The starting design was a 125-residue nanobody, modelled with its three CDR loops against a transcriptional regulator from Microbacteriaceae that carries an XRE-family helix-turn-helix domain. The structures and binding effects described here were all computed rather than measured, and they may be mistaken.

Target: MRNATVSKFPEQTSHRNNVAAAVRAHMGVRQIKDAALAREIGMTQSTMSRRTNGEMPFDVDELGRIARVFGISLVELISMPKGHPSD

Starting design: QVQLVESGGGLVQAGGSLRLSCAASGRTSSIYAMGWFRQAPGKEREFVAAISLISGRTYYADSVKGRFTISRDNAKNTVYLQMNSLKPEDTAVYYCAALLNINKDRSDPSDYDYWGQGTQVTVSS

The two are predicted to dock like this:
Amino acid sequence: MRNATVSKFPEQTSHRNNVAAAVRAHMGVRQIKDAALAREIGMTQSTMSRRTNGEMPFDVDELGRIARVFGISLVELISMPKGHPSD
Amino acid sequence: QVQLVESGGGLVQAGGSLRLSCAASGRTSSIYAMGWFRQAPGKEREFVAAISLISGRTYYADSVKGRFTISRDNAKNTVYLQMNSLKPEDTAVYYCAALLNINKDRSDPSDYDYWGQGTQVTVSS
């Protein structure tokens, strides 16, 4: 029973890092590099690199374009995969 | 294995227009991008235009921007090059090419995997 536990406020950087990791995982499976993904969605390679390494967040429109490159839905891209990549 | 067939070349007066077509057949589902290159006598093959079959983004050489338009017909695996305001310096054999690796350079002919036979475009003054 018992204690109502106050949920810890999730840090903004943990969501950013999870999304970056998901994007990197999908890139790795498809052997797509930062430069190629950046070109396909209209972003510079340096801007893409800062997003894929977690220094800066992707915005929703960027994620939508990325999901299209991967051939998956935006929901699938940002959801925690059930079968986590084997690392 | 991919086969590419160009058509639409010919003789046209300066200032005129011409539309090239490239029909892809075979294992076309593996194609990431299709491009047009051209080669004038005594010159190296140069990039003209390319289109991503994934995103639809287009890319042009500076020398043709604003005059040439690349487009595609997804239903028929055909890519077009609309050439307007043609100049004598546009005279060349035009080649269609297919790129299978998304990581490769769309403007570098050495990165393309399959090539058509070429079609002659001659622009008279």

Numbering runs sequentially along each chain, not by an antibody scheme. The interface centred on the target's E40, in a helix, which took hydrogen bonds from the binder's Y32 (CDR1), S52 and S55 (CDR2). Also in CDR2, I54 rested on target V69, and R57 hydrogen-bonded to the backbone of target R39. In CDR3, I102 lay against target I32, A36 and E40, N103 met the target's Q31–K33 loop, and R106 sat close to the like-charged target R39.

In the first trial, Y32A/I54E/K104R sharply reduced predicted binding, and no reliable pose emerged. The swaps removed Y32's hydrogen bond to target E40, put a carboxylate where I54 had met target V69, and altered a CDR3 lysine that only grazed target R39. Charge on a hydrophobic contact was a plausible culprit, but the three effects could not be separated.

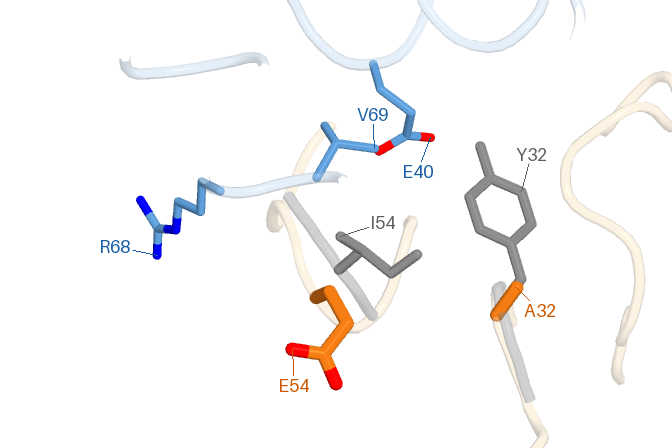
I54E and Y32A overlaid on the earlier pose near target E40, R68 and V69, with old side chains gray, new ones orange and target residues blue. Only one of the repeated predictions is pictured each time, with dashes for its possible hydrogen bonds; some don't hold up in repeat predictions, and the text doesn't count them.

The Y32R variant was predicted to be about as able to bind as the starting design. The arginine made no lasting contact with target E40 despite its opposite charge, while binder Y59 settled against target R39. The tyrosine's hydrogen bond looked dispensable, but with no gain the swap was dropped.

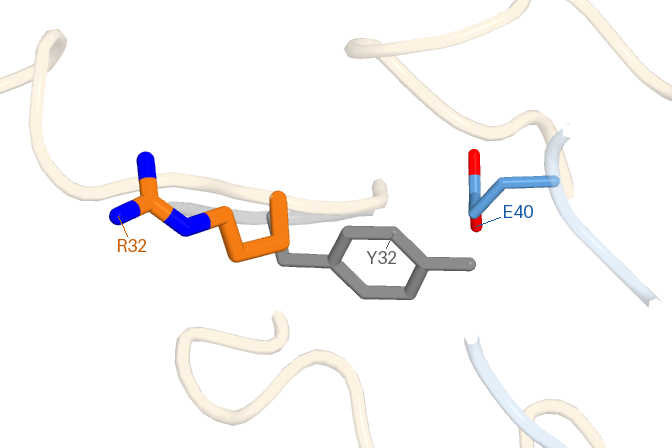
Y32R beside target E40.

With N103D, the target was expected to find the binder a much looser partner. The asparagine had hydrogen-bonded to the backbone of target Q31 and K33 and leaned on K33; the aspartate gave no dependable pose. Aspartate keeps the shape but lacks the amide donor, which probably mattered more than any attraction to the lysine.

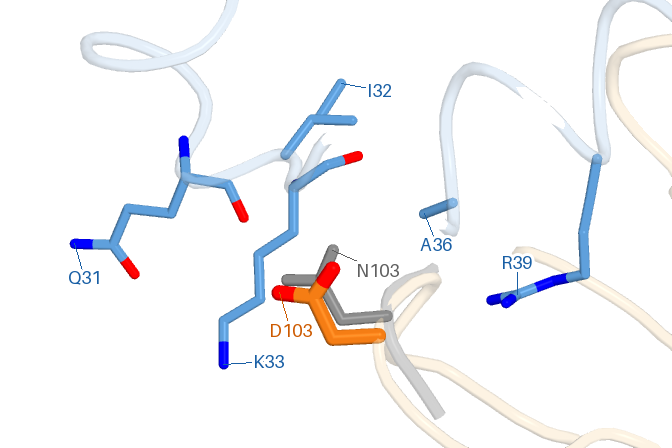
N103D overlaid on the earlier pose, with target Q31, K33 and their neighbours.

With N103K, binding was likely to be poorer, and again the complex could not be placed with confidence. Lysine can donate hydrogen bonds, but it presumably overreached the backbone that asparagine had met, and it brought positive charge toward target K33.

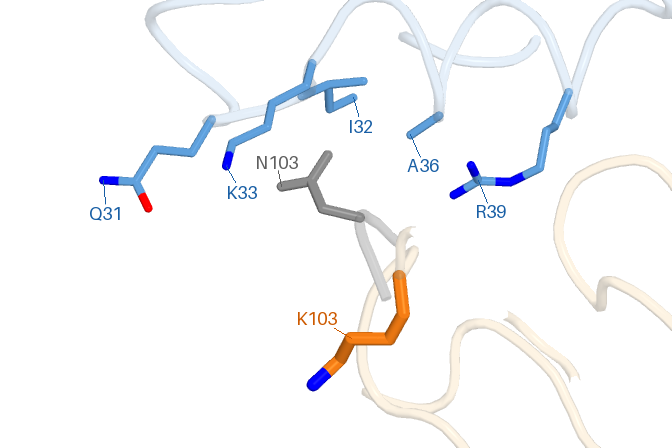
N103K overlaid on the earlier pose near target Q31, I32 and K33.

The I102S variant's predicted affinity fell steeply, leaving no convincing pose. Isoleucine had covered target I32, A36 and E40 while its backbone hydrogen-bonded to target R39. Serine could in principle keep that bond, so the loss pointed to the missing hydrophobic bulk.

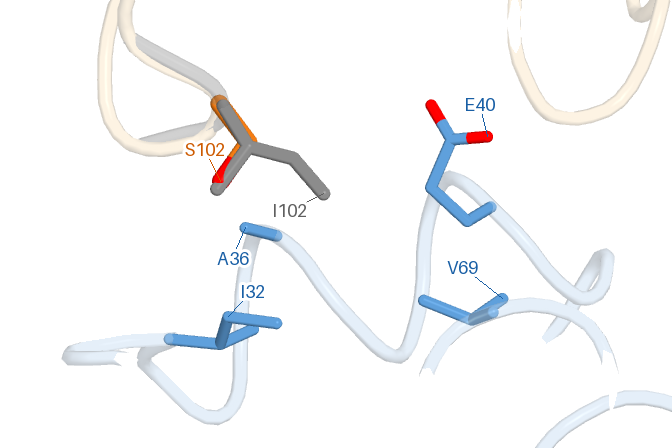
I102S overlaid on the earlier pose, facing target I32, A36, E40 and V69.

Y59T, in CDR2, boosted computed binding and was kept in the working design, the best so far and the base for further swaps. The tyrosine had only brushed target R39 and E40, and threonine made no stable contact. Binder R106 also lost its close approach to target R39, which may have eased repulsion, though the contacts offered no firm explanation.

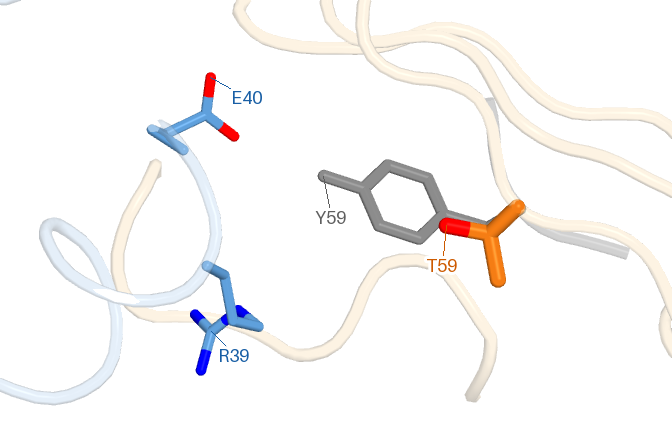
Y59T with target R39 and E40.

S52K/S55N/N103D was predicted to leave the binder far less able to bind than the working design, and its pose was uncertain. It replaced both serines that hydrogen-bonded to target E40, along with the asparagine on the target's loop. N103D had already been damaging alone, so this trial said little about the serines.

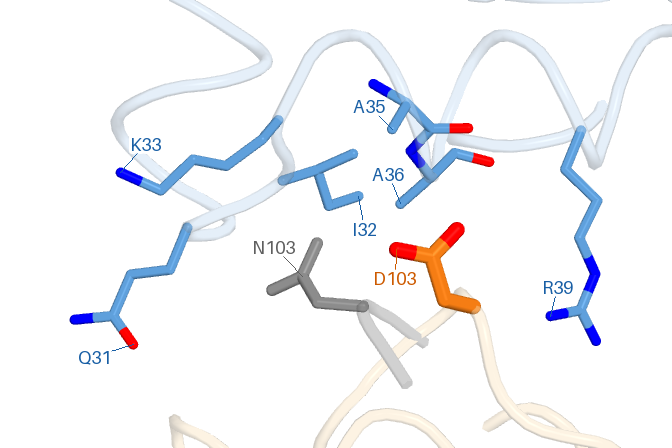
N103D near target Q31, I32, K33 and A36.

With Y32A alone, the target was expected to find an essentially unchanged partner, and the working design stood. Alanine gave up the hydrogen bond and packing on target E40, and binder R106 returned to the vicinity of target R39. Neither change seemed costly, which suggested that the first trial's loss involved its other swaps.

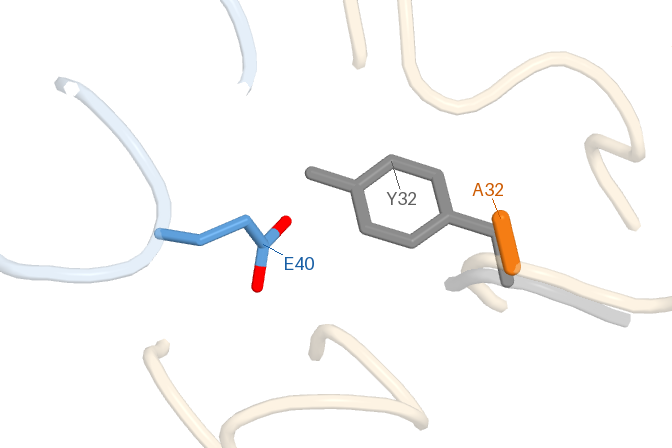
Y32A beside target E40.

With K104D, binding was likely to be much poorer, and no trustworthy pose remained. In the working design, K104 hydrogen-bonded to target R39 through its own backbone. An acid near that arginine might seem attractive, so the contacts did not explain the loss; aspartate may have disturbed the shape of CDR3.

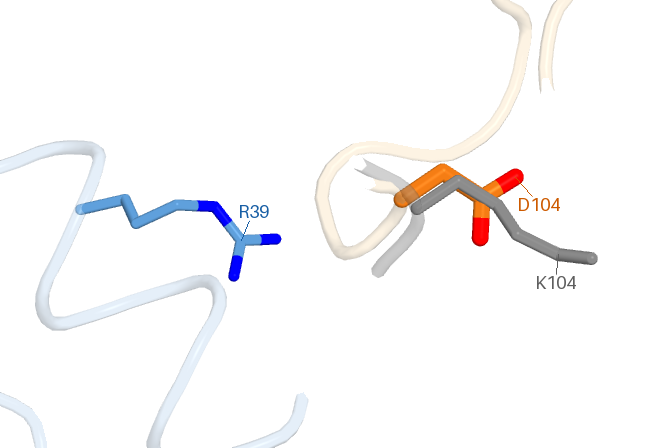
K104D overlaid on the earlier pose near target R39.

Modelled affinity dropped heavily for S52K/I102T/N103G, which found no settled position. These swaps took away a hydroxyl bonded to target E40, shrank the hydrophobic contact with target I32 and A36, and removed the amide facing the target's loop. Any of them could have been responsible.

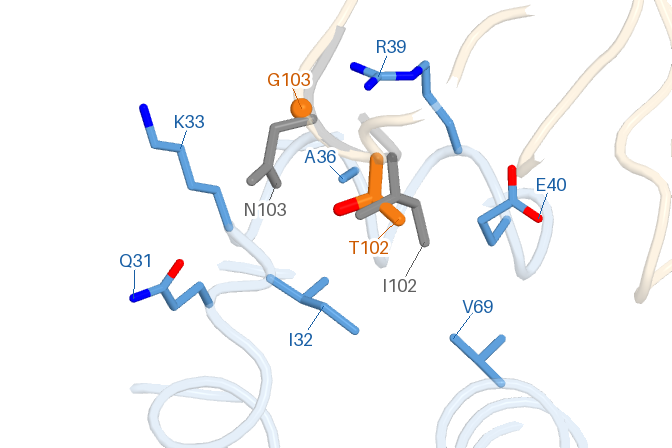
I102T and N103G overlaid on the earlier pose, with target I32, K33, A36 and E40.

S55R greatly weakened predicted binding. The serine had both hydrogen-bonded to target E40 and nestled against it, whereas the arginine variant had no reliable pose. The position probably suited a short donor, with too little room for a long side chain, even one of complementary charge.

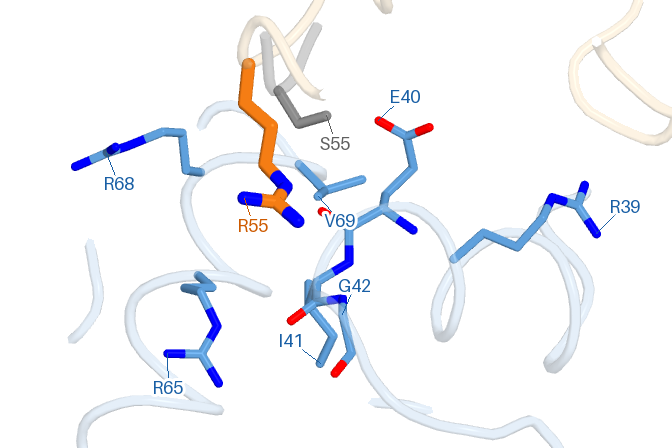
S55R overlaid on the earlier pose among target R39, E40, R65, R68 and V69.

The Y112W variant was judged, by prediction, far less able to bind, and its placement became doubtful. This CDR3 tyrosine had made no persistent contact with the target, so the interface gave no explanation. The larger ring may have upset the loop's own packing.

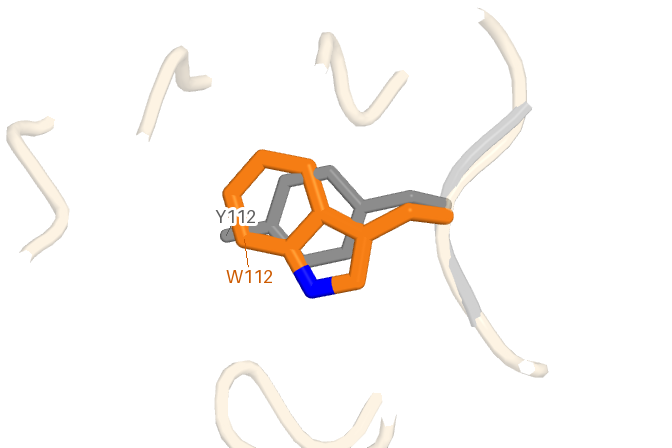
Y112W overlaid on the earlier pose, with no target residue near enough to draw.

With I102R, the binder was expected to be a far looser partner for the target, and no credible pose was found. Arginine put a long, charged group where isoleucine had covered target I32, A36 and E40. Taken with I102S, this suggested a need for nonpolar packing that charge pairing with E40 could not replace.

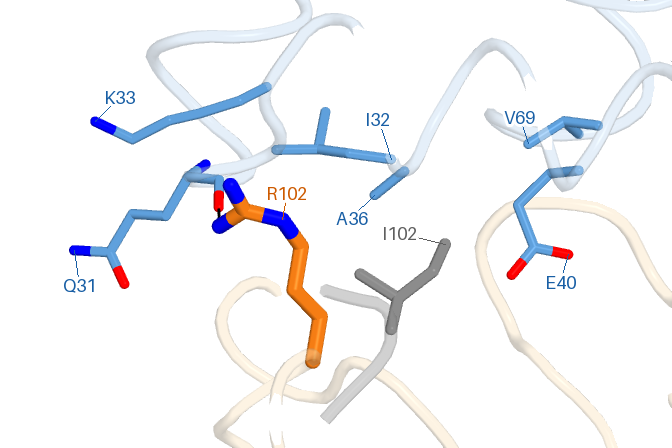
I102R near target I32, K33, A36, E40 and V69.

With K104L, binding was likely to be better, and the swap joined Y59T in the working design. The backbone hydrogen bond to target R39 went, and leucine only skimmed that residue. Shedding a positive charge near R39 may have helped, but K104D had done that too, so any benefit presumably also depended on how the loop accommodated leucine.

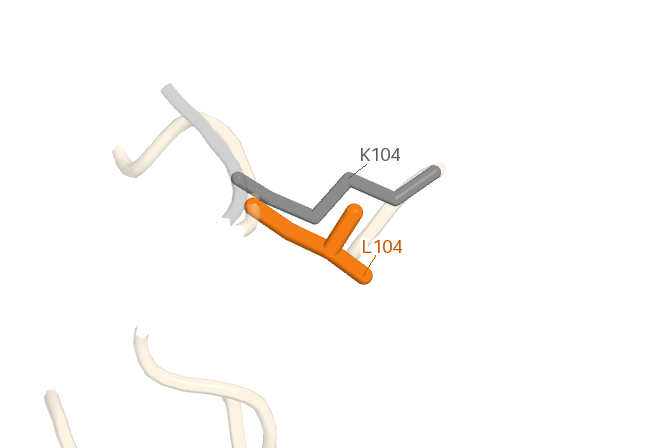
K104L, with no target residue near enough to draw.

Predicted affinity increased for Y32A/I54W/R106E, and all three swaps were carried forward. Where isoleucine had touched only target V69, tryptophan spread across target R30, I32, V69 and F70. Y32's contacts with target E40 were lost, as was a salt bridge that R106 had by then formed with it. Binder R57 instead paired with E40 and lay against target R39 despite their like charges, giving up hydrogen bonds to the backbone of target E40 and I41. The broader hydrophobic contact was an appealing explanation, but neither I54W nor R106E was tested alone.

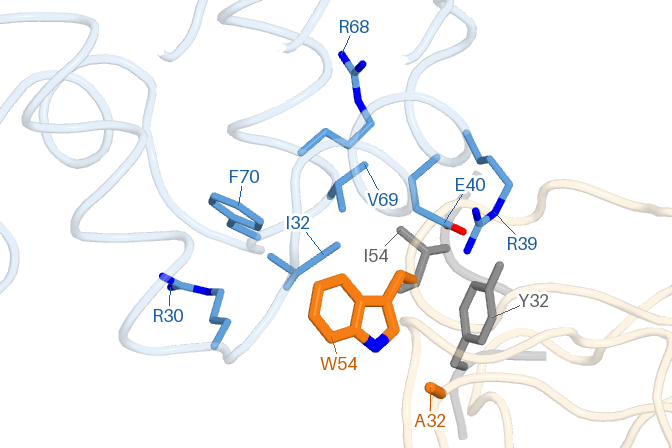
I54W and Y32A with target R30, I32, E40, V69 and F70.

In this working design, N103L severely reduced computed binding and left the pose unresolved. Leucine is close to asparagine in size, but its side chain cannot hydrogen-bond to the backbone of target Q31 and K33. As with aspartate and lysine, the likely problem was the loss of a compact, neutral amide.

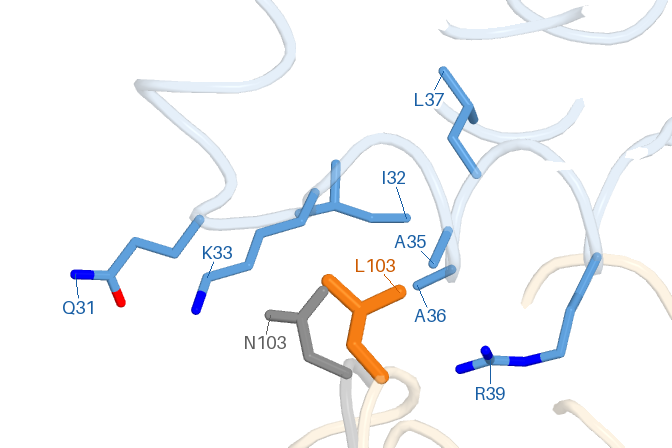
N103L overlaid on the earlier pose near target Q31, K33 and A36.

The S52Y variant was expected to be much less able to bind, and it gave no secure pose. Serine had hydrogen-bonded to target E40. Tyrosine keeps a hydroxyl but holds it at the far end of a bulky ring, which probably missed the carboxylate and crowded the interface.

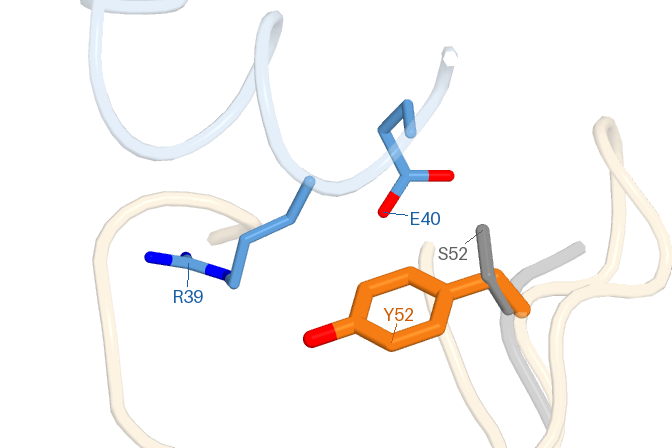
S52Y overlaid on the earlier pose beside target R39 and E40.

The best design overall was therefore Y32A/I54W/Y59T/K104L/R106E, with a confidently modelled interface and far better predicted binding than the start.

Final design: QVQLVESGGGLVQAGGSLRLSCAASGRTSSIAAMGWFRQAPGKEREFVAAISLWSGRTTYADSVKGRFTISRDNAKNTVYLQMNSLKPEDTAVYYCAALLNINLDESDPSDYDYWGQGTQVTVSS

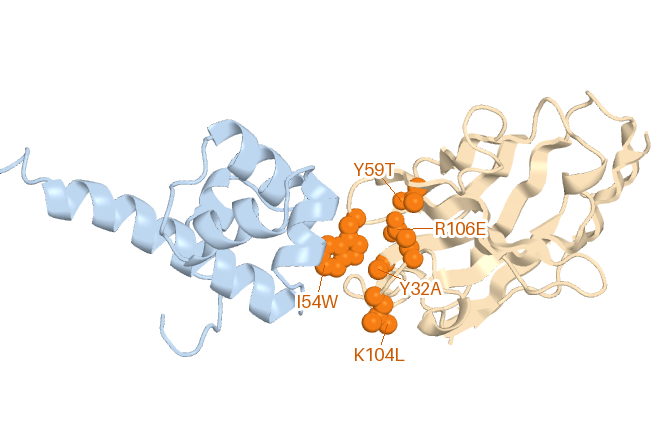
The whole final complex, with the target pale blue, the binder pale orange and the side chains that differ from the start as orange spheres.

For this target, the predictions favored small hydroxyl side chains at binder positions 52 and 55 to hydrogen-bond with target E40, alongside a salt bridge from R57, which was never varied. They favored isoleucine at 102 over target I32 and A36, and asparagine at 103 against the backbone of target Q31 and K33. A large aromatic at 54 appeared to suit the patch formed by target R30, I32, V69 and F70, though that evidence came from a combined swap. At the margins, threonine at 59 and leucine at 104 were preferred, and Y32 was expendable.

The predictions argued against bulk at 52 or 55, small polar or charged residues at 102, every tested replacement for N103, aspartate at 104, tryptophan at 112 and, less certainly, an acid at 54. Adding an opposite charge near target E40, R39 or K33 never helped on its own; the models favored short, well-placed hydrogen bonds beside close hydrophobic packing.